Nanobody recognition of a resolvase from Ligilactobacillus equi

The site on this Ligilactobacillus equi resolvase poses a problem of mixed chemistry. Its helices and loops set leucines and aromatic rings beside acidic side chains and exposed backbone, so a binder must cover nonpolar surface while supplying partners for the polar groups it buries. The binder here is a 120-residue nanobody, numbered sequentially rather than by an antibody convention. All structures and binding effects described are computed, and none has been measured.

Target sequence: MLKPKEVSQILDVSVKTLQRWDAKGILVAQRTGHNRRFYSQDQIDKFLQNNSERLEIVSLKGLTSRQQAIIKDLLTDFRKANQVTR

Starting nanobody: QVQLVESGGGLVQAGGSLRLSCAASGSIARFNNMGWYRQAPGKQREVVATSNSRGDTIYADSVKGRFTISRDNDKNTVDLQMNNLKPEDTADYYCRAILRPLPLLYTYYWGQGTQVTVSS

Backbone model:
Amino acid sequence: MLKPKEVSQILDVSVKTLQRWDAKGILVAQRTGHNRRFYSQDQIDKFLQNNSERLEIVSLKGLTSRQQAIIKDLLTDFRKANQVTR
Amino acid sequence: QVQLVESGGGLVQAGGSLRLSCAASGSIARFNNMGWYRQAPGKQREVVATSNSRGDTIYADSVKGRFTISRDNDKNTVDLQMNNLKPEDTADYYCRAILRPLPLLYTYYWGQGTQVTVSS
Repeated sequence: MLKPKEVSQILDVSVKTLQRWDAKGILVAQRTGHNRRFYSQDQIDKFLQNNSERLEIVSLKGLTSRQQAIIKDLLTDFRKANQVTR
Repeated sequence: QVQLVESGGGLVQAGGSLRLSCAASGSIARFNNMGWYRQAPGKQREVVATSNSRGDTIYADSVKGRFTISRDNDKNTVDLQMNNLKPEDTADYYCRAILRPLPLLYTYYWGQGTQVTVSS
């Protein structure tokens, strides 16, 4: 049984975000008999599984802010181009 | 291509200590959360301890005061110092690293596990 503060640290979100996700159906909290939110480990594992992708990670370490901005702009342009060709 | 490699498990007598280590290879990203989980036979996997990139920590109630998590963000390592071990700490221990590149997008990795056996 995980409390909202524990889930917020695992998922790197605020407790307010967890409350919004509960209200929107994104990650629905369970309730105690006193209407306090809690989560099971299984819920958190399934949430991660359902909201994950395999990623290729490339570090920008050692680049200037200008060089990083250029790379980010290129990535945005290539991604838009790929969407248009479909 | 990210692999988590755990080490430090083994057999220890009750009251003893072990140190588990987990290193992420093939990654240059700073993970949002790294931590240790355990699973005893026939039980669900449970959180033991986690650390986020800001140094906030979580400990299971059953290990508070006995276990200490430490994290090196630059090396992408997370260690678990386990003191005053009890037979009920016997389990497979797994490292997990979680990255959150976008608000509703995660990627996560599990290690293969390392066995800890605490004899009475």

In the starting model, the nanobody's third binding loop, CDR3, lies across the target's Trp21, Phe47 and Leu48 and runs alongside its residues 51 to 55. CDR1 and CDR2 meet the target's stretch from Glu6 to Asp12. Each step swaps nanobody residues in the parent sequence, meaning the best design so far, and is judged against that parent.

Step 1. Swapping leucine 99 to glutamate in CDR3 leaves the ranking about the same. Leucine rests against the target's Ile57, whereas glutamate finds no lasting partner. The nanobody's Ile28 also lets go of target Val58 and Ser59, so these hydrophobic contacts appear dispensable. The parent stays.

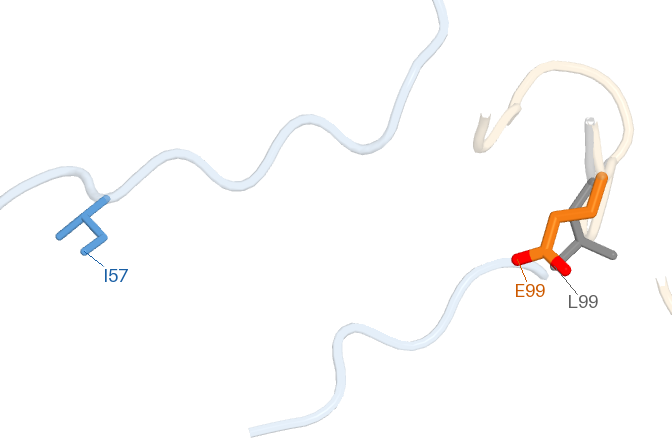
Leucine 99 to glutamate beside target Ile57, with the old side chain gray, the new one orange and target residues blue. Here and below, any dashes link polar atoms that lie close in one sampled model; the text follows the consensus of the predictions, so the two can differ.

Step 2. With proline 101 to aspartate, proline 103 to leucine, leucine 105 to aspartate and threonine 107 to aspartate, all in CDR3, the design is predicted to bind worse. The pose shifts, Asp101 pairing with target Arg79 and Leu103 reaching target Leu75. However, position 105 loses the target's Ser52 and Glu53, and position 107 loses its hydrogen bond to the Glu53 backbone. New carboxylates near a glutamate may be unwelcome, though no swap is tested alone.

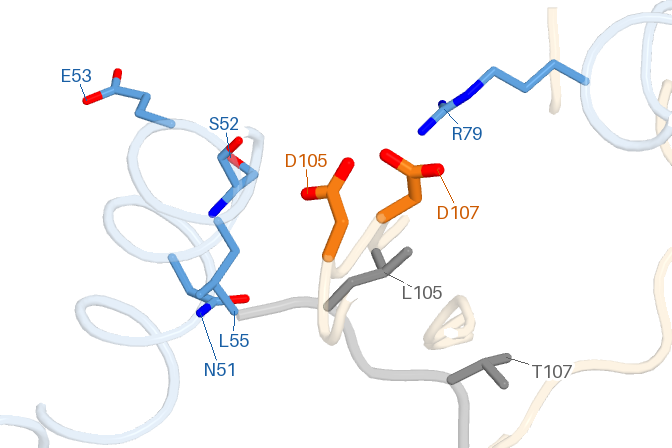
Leucine 105 to aspartate and threonine 107 to aspartate, with target Asn51, Ser52, Glu53, Leu55 and Arg79.

Step 3. Tyrosine 108 to isoleucine, in CDR3, ranks far worse. The tyrosine lies against the target's Leu48, Gln49 and Ser52, but the variant cannot be placed reliably on the target. Isoleucine branches right beside the backbone, a shape that may fit poorly here.

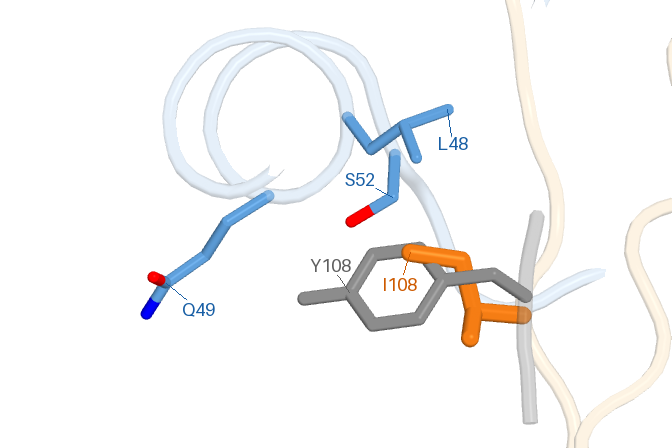
Tyrosine 108 to isoleucine, with target Leu48, Gln49 and Ser52.

Step 4. Combining proline 103 to leucine, leucine 104 to phenylalanine, tyrosine 106 to threonine and threonine 107 to isoleucine is predicted to diminish binding greatly. No dependable complex emerges. In the parent, Leu104 covers target Trp21 and Ile26, while Tyr106 nestles against target Leu11, Phe47 and Leu48 and hydrogen-bonds to the Leu11 backbone. Threonine could hardly fill that space, although any of the swaps may contribute.

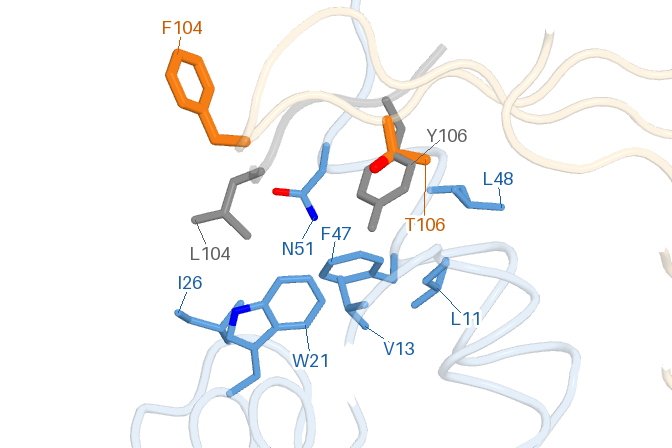
Tyrosine 106 to threonine and leucine 104 to phenylalanine, overlaid on the parent's pose near target Leu11, Trp21, Ile26, Phe47 and Leu48.

Step 5. Tyrosine 109 to histidine makes no appreciable difference to the ranking, and the parent is retained. This CDR3 tyrosine only grazes target Ile57, and histidine holds no persistent contact, as expected of a position at the rim.

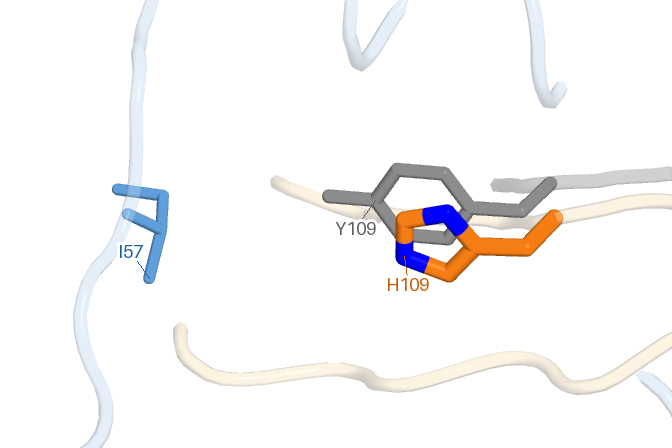
Tyrosine 109 to histidine, with target Ile57.

Step 6. A variant carrying asparagine 32 to tyrosine, leucine 104 to methionine, tyrosine 106 to arginine and tyrosine 109 to tryptophan ranks far worse. Its placement is uncertain, so only the old contacts can guide us. The swaps remove the CDR1 asparagine that hydrogen-bonds to target Asp12 and put a charge where Tyr106 meets nonpolar surface. Either could be costly.

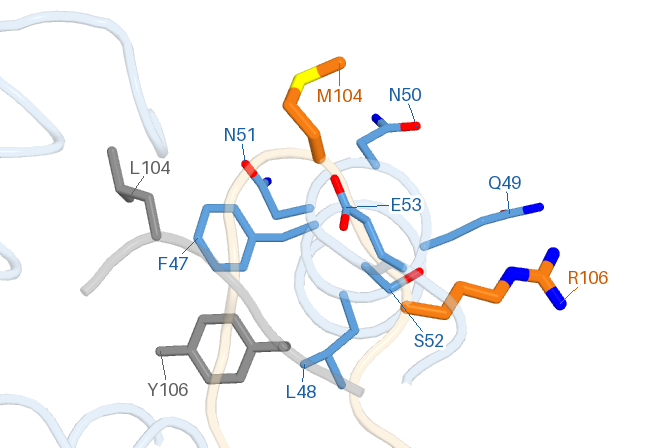
Tyrosine 106 to arginine and leucine 104 to methionine, overlaid on the parent's pose beside target Phe47 through Glu53.

Step 7. On its own, tyrosine 106 to methionine is predicted to bind far worse. The model no longer settles on a pose. Methionine is hydrophobic, but has neither a flat ring to set against target Leu11, Phe47 and Leu48 nor a hydroxyl for the Leu11 backbone. Nonpolar character alone seems insufficient.

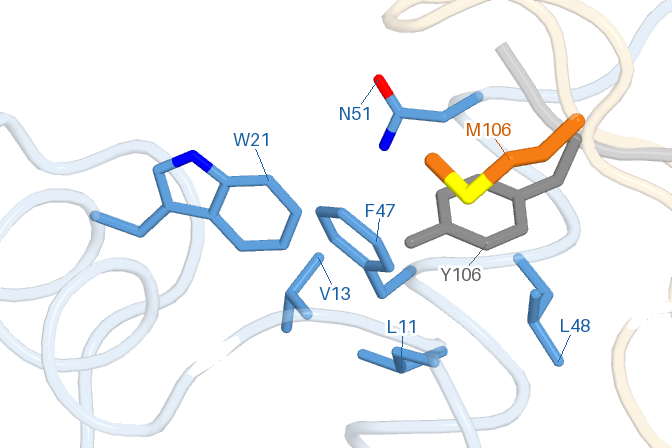
Tyrosine 106 to methionine, overlaid on the parent's pose with target Leu11, Val13, Trp21, Phe47, Leu48 and Asn51.

Step 8. Together, alanine 29 to glutamate in CDR1 and leucine 104 to serine, leucine 105 to proline and tyrosine 106 to histidine in CDR3 rank far worse. Again there is no trustworthy pose. Serine and histidine offer less nonpolar surface, and proline may distort the loop where the nanobody's residue 106 makes backbone hydrogen bonds with target Asn51 and Glu53. These effects cannot be separated.

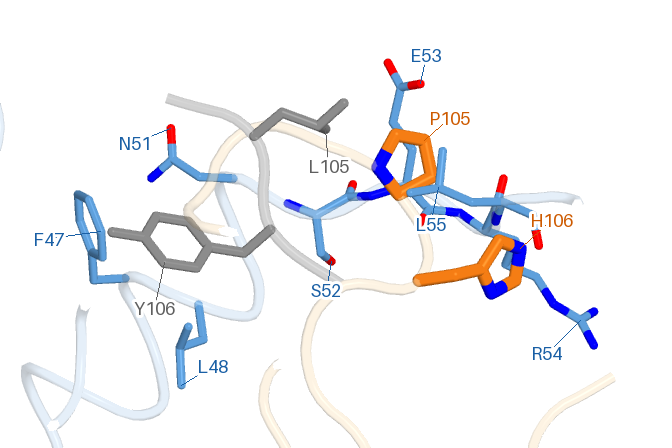
Tyrosine 106 to histidine and leucine 105 to proline, overlaid on the parent's pose near target Phe47, Leu48 and Asn51 through Leu55.

Step 9. Tyrosine 108 to glycine is predicted to diminish binding. The position gives up the target's Leu48, Gln49 and Ser52, and the nanobody's Leu105 slips off target Glu53. Glycine leaves no side chain for Leu48 and may also loosen the loop.

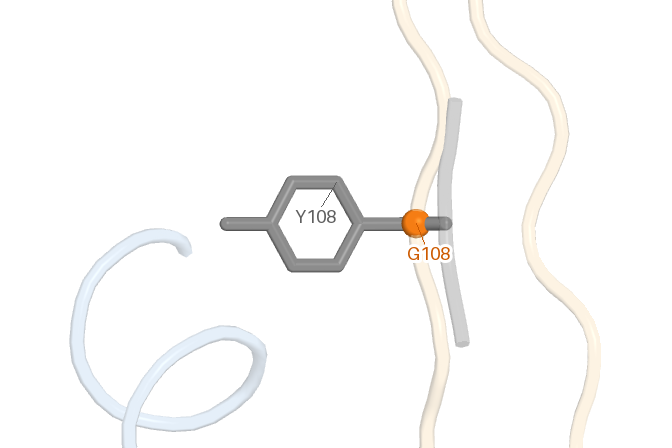
Tyrosine 108 to glycine, with the old binder overlaid on the new pose and no target residue near enough to draw.

Step 10. The CDR3 swaps leucine 104 to tyrosine, leucine 105 to glycine, tyrosine 106 to phenylalanine and tyrosine 109 to methionine give a design that ranks worse. Phe106 stays against target Leu11, Phe47 and Leu48 and adds Trp21, suggesting that a six-membered ring can hold the pose, but the hydrogen bond to Leu11 is gone. Tyr104 leaves target Trp21 and Ile26 for Arg86, Gly105 only brushes target Glu53, and Met109 meets target Ile57. The decline could have several sources.

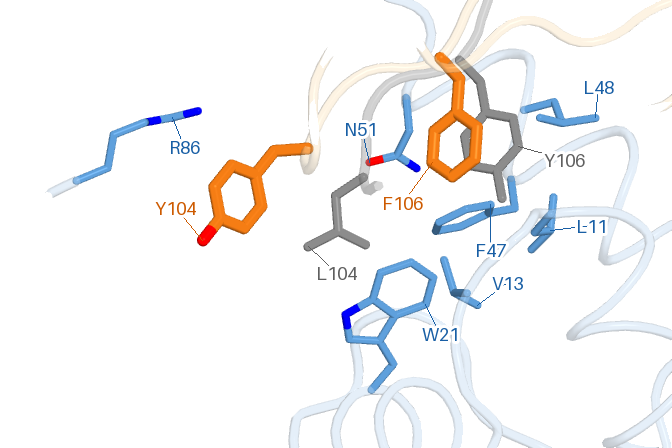
Tyrosine 106 to phenylalanine and leucine 104 to tyrosine, with target Leu11, Trp21, Phe47, Leu48 and Arg86.

Step 11. Arginine 54 to serine and isoleucine 58 to phenylalanine in CDR2, joined by threonine 107 to isoleucine and tyrosine 108 to asparagine, are predicted to diminish binding. The nanobody shifts. Position 54 loses its salt bridge to target Asp12, and Phe58 trades target Gln9 and Ile10 for Leu2. Asn108 hydrogen-bonds to the backbone of target Leu48, but Ile107 loses the bond to target Glu53, plausibly for want of a hydroxyl. No single cause stands out.

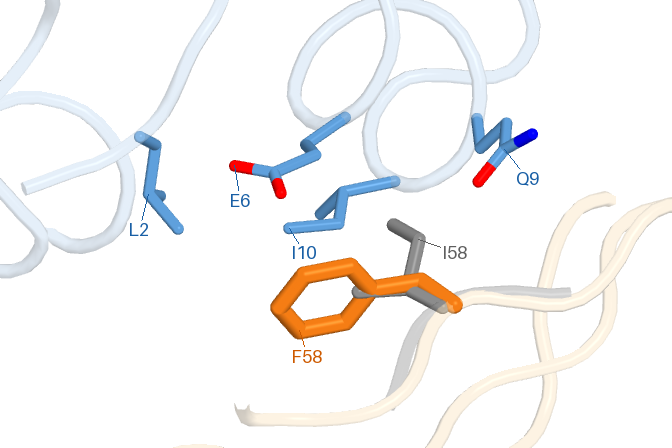
Isoleucine 58 to phenylalanine, with the old binder overlaid on the new pose beside target Leu2, Glu6, Gln9 and Ile10.

Step 12. Arginine 54 to aspartate, leucine 102 to glycine, leucine 105 to methionine and threonine 107 to serine are together predicted to boost binding, and this design becomes the parent sequence. Ser107 preserves the hydrogen bond to the target's Glu53 backbone, Met105 lies against that glutamate, and the unchanged Leu104 now also reaches target Phe47. Neither Asp54 nor Gly102 holds a stable contact, so the old salt bridge to target Asp12 appears expendable. Closer nonpolar packing may help, but the credit belongs to the set.

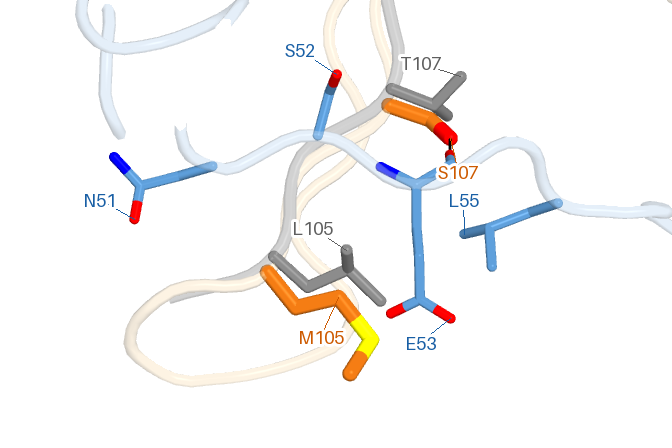
Leucine 105 to methionine and threonine 107 to serine, with target Asn51, Ser52, Glu53 and Leu55.

Step 13. Leucine 99 to arginine ranks better and is carried forward. In this parent the leucine only skims target Leu55, and arginine has no fixed partner, so direct contacts do not explain the gain. Nearby, the nanobody's Ser107 moves its hydrogen bond from the backbone of target Glu53 to the side chain, and its Pro103 meets target Asn82. Positive charge may suit this acidic neighborhood, although glutamate here carried no clear penalty.

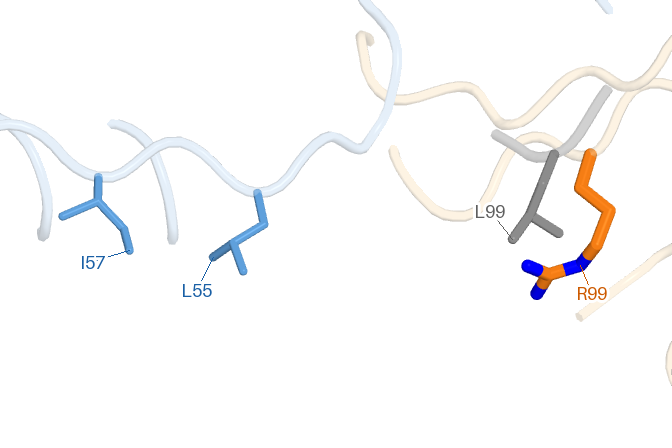
Leucine 99 to arginine, with target Leu55 and Ile57.

Step 14. For isoleucine 58 to threonine, predicted binding is essentially unchanged, and the parent stands. The smaller CDR2 side chain keeps target Glu6 and Gln9 but releases Ile10. The nanobody's Thr50 takes up that contact, which may compensate.

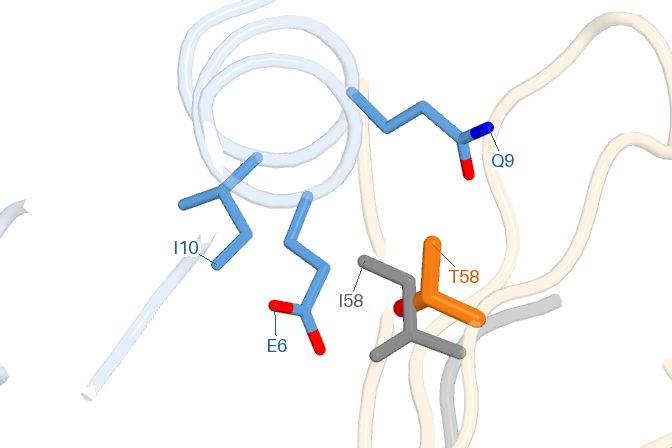
Isoleucine 58 to threonine, with target Glu6, Gln9 and Ile10.

Step 15. Tyrosine 106 to arginine, now made alone, ranks far worse. No convincing complex forms in the model. A flexible, charged side chain is presumably a poor substitute for a ring among the target's Leu11, Phe47 and Leu48.

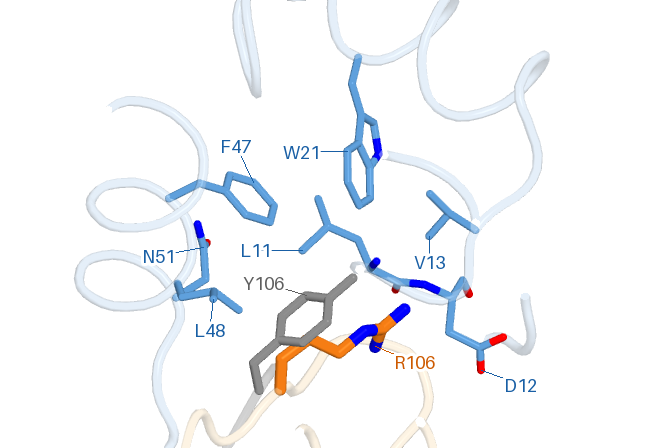
Tyrosine 106 to arginine, overlaid on the parent's pose with target Leu11, Asp12, Val13, Trp21, Phe47, Leu48 and Asn51.

Step 16. With asparagine 33 to tyrosine, arginine 96 to lysine, arginine 100 to threonine and leucine 104 to arginine, the nanobody is predicted to bind far worse. Its pose is unresolved. In the parent, Asn33 and Arg100 hydrogen-bond to the backbone of target Gln9 and Asp12 respectively, Arg96 pairs with target Asp45, and Leu104 covers target Trp21, Ile26 and Phe47. Charge on that nonpolar patch is a likely liability, but all of these contacts are disturbed at once.

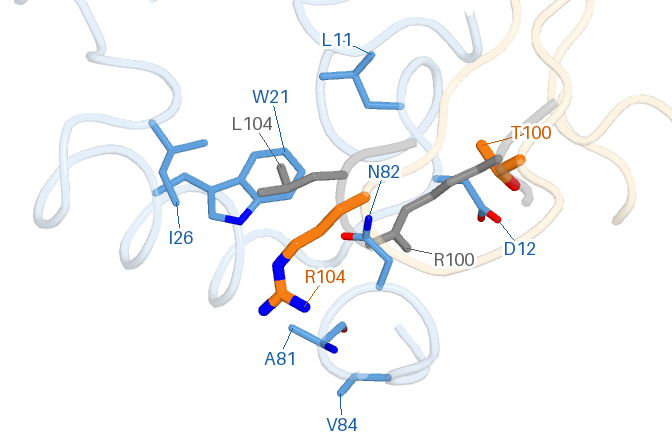
Leucine 104 to arginine and arginine 100 to threonine, overlaid on the parent's pose near target Leu11, Asp12, Trp21 and Ile26.

Step 17. Tyrosine 108 to alanine ranks better and is kept. The methyl group still touches target Leu48, while the contacts with Gln49 and Ser52 disappear. Alanine may supply the packing that glycine lacks without isoleucine's awkward branching, although those swaps were made in an earlier parent. The contacts alone do not show why it outranks tyrosine.

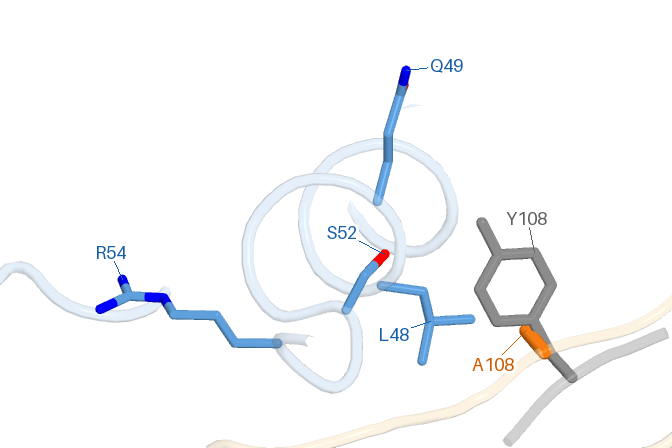
Tyrosine 108 to alanine, with target Leu48, Gln49, Ser52 and Arg54.

The design from step 17 is the best overall and ranks far better than the start. It carries Asp54, Arg99, Gly102, Met105, Ser107 and Ala108. Its interface is predicted with confidence and shows salt bridges that were not evident when the swaps were introduced: nanobody Asp54 with target Arg86, and nanobody Arg99 with target Glu53.

Final nanobody: QVQLVESGGGLVQAGGSLRLSCAASGSIARFNNMGWYRQAPGKQREVVATSNSDGDTIYADSVKGRFTISRDNDKNTVDLQMNNLKPEDTADYYCRAIRRPGPLMYSAYWGQGTQVTVSS

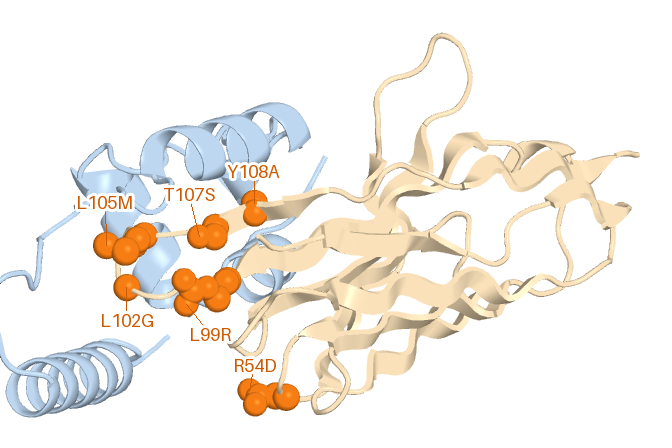
The whole final complex, with the target pale blue, the nanobody pale orange and side chains that differ from the start as orange spheres.

For this target, the predictions favor an interface built around the nanobody's Tyr106, with its ring against target Leu11, Phe47 and Leu48, its hydroxyl available to Leu11, and its backbone paired with Asn51 and Glu53. Beside it, they favor leucine at 104 over the target's Trp21, Ile26 and Phe47, and a small hydroxyl-bearing residue at 107 for Glu53, though both positions were varied only in combinations. Alanine is preferred at 108 and arginine at 99.

The favored design also retains a polar border, with nanobody Asn32 and Arg100 bonding to target Asp12, Asn33 to target Gln9, and Arg96 to target Asp45. Positions 58 and 109 tolerate modest changes. The predictions argue against replacing the ring at 106 and against isoleucine or glycine at 108. Less certainly, they discourage charge at 104 and clustered aspartates near the target's Glu53.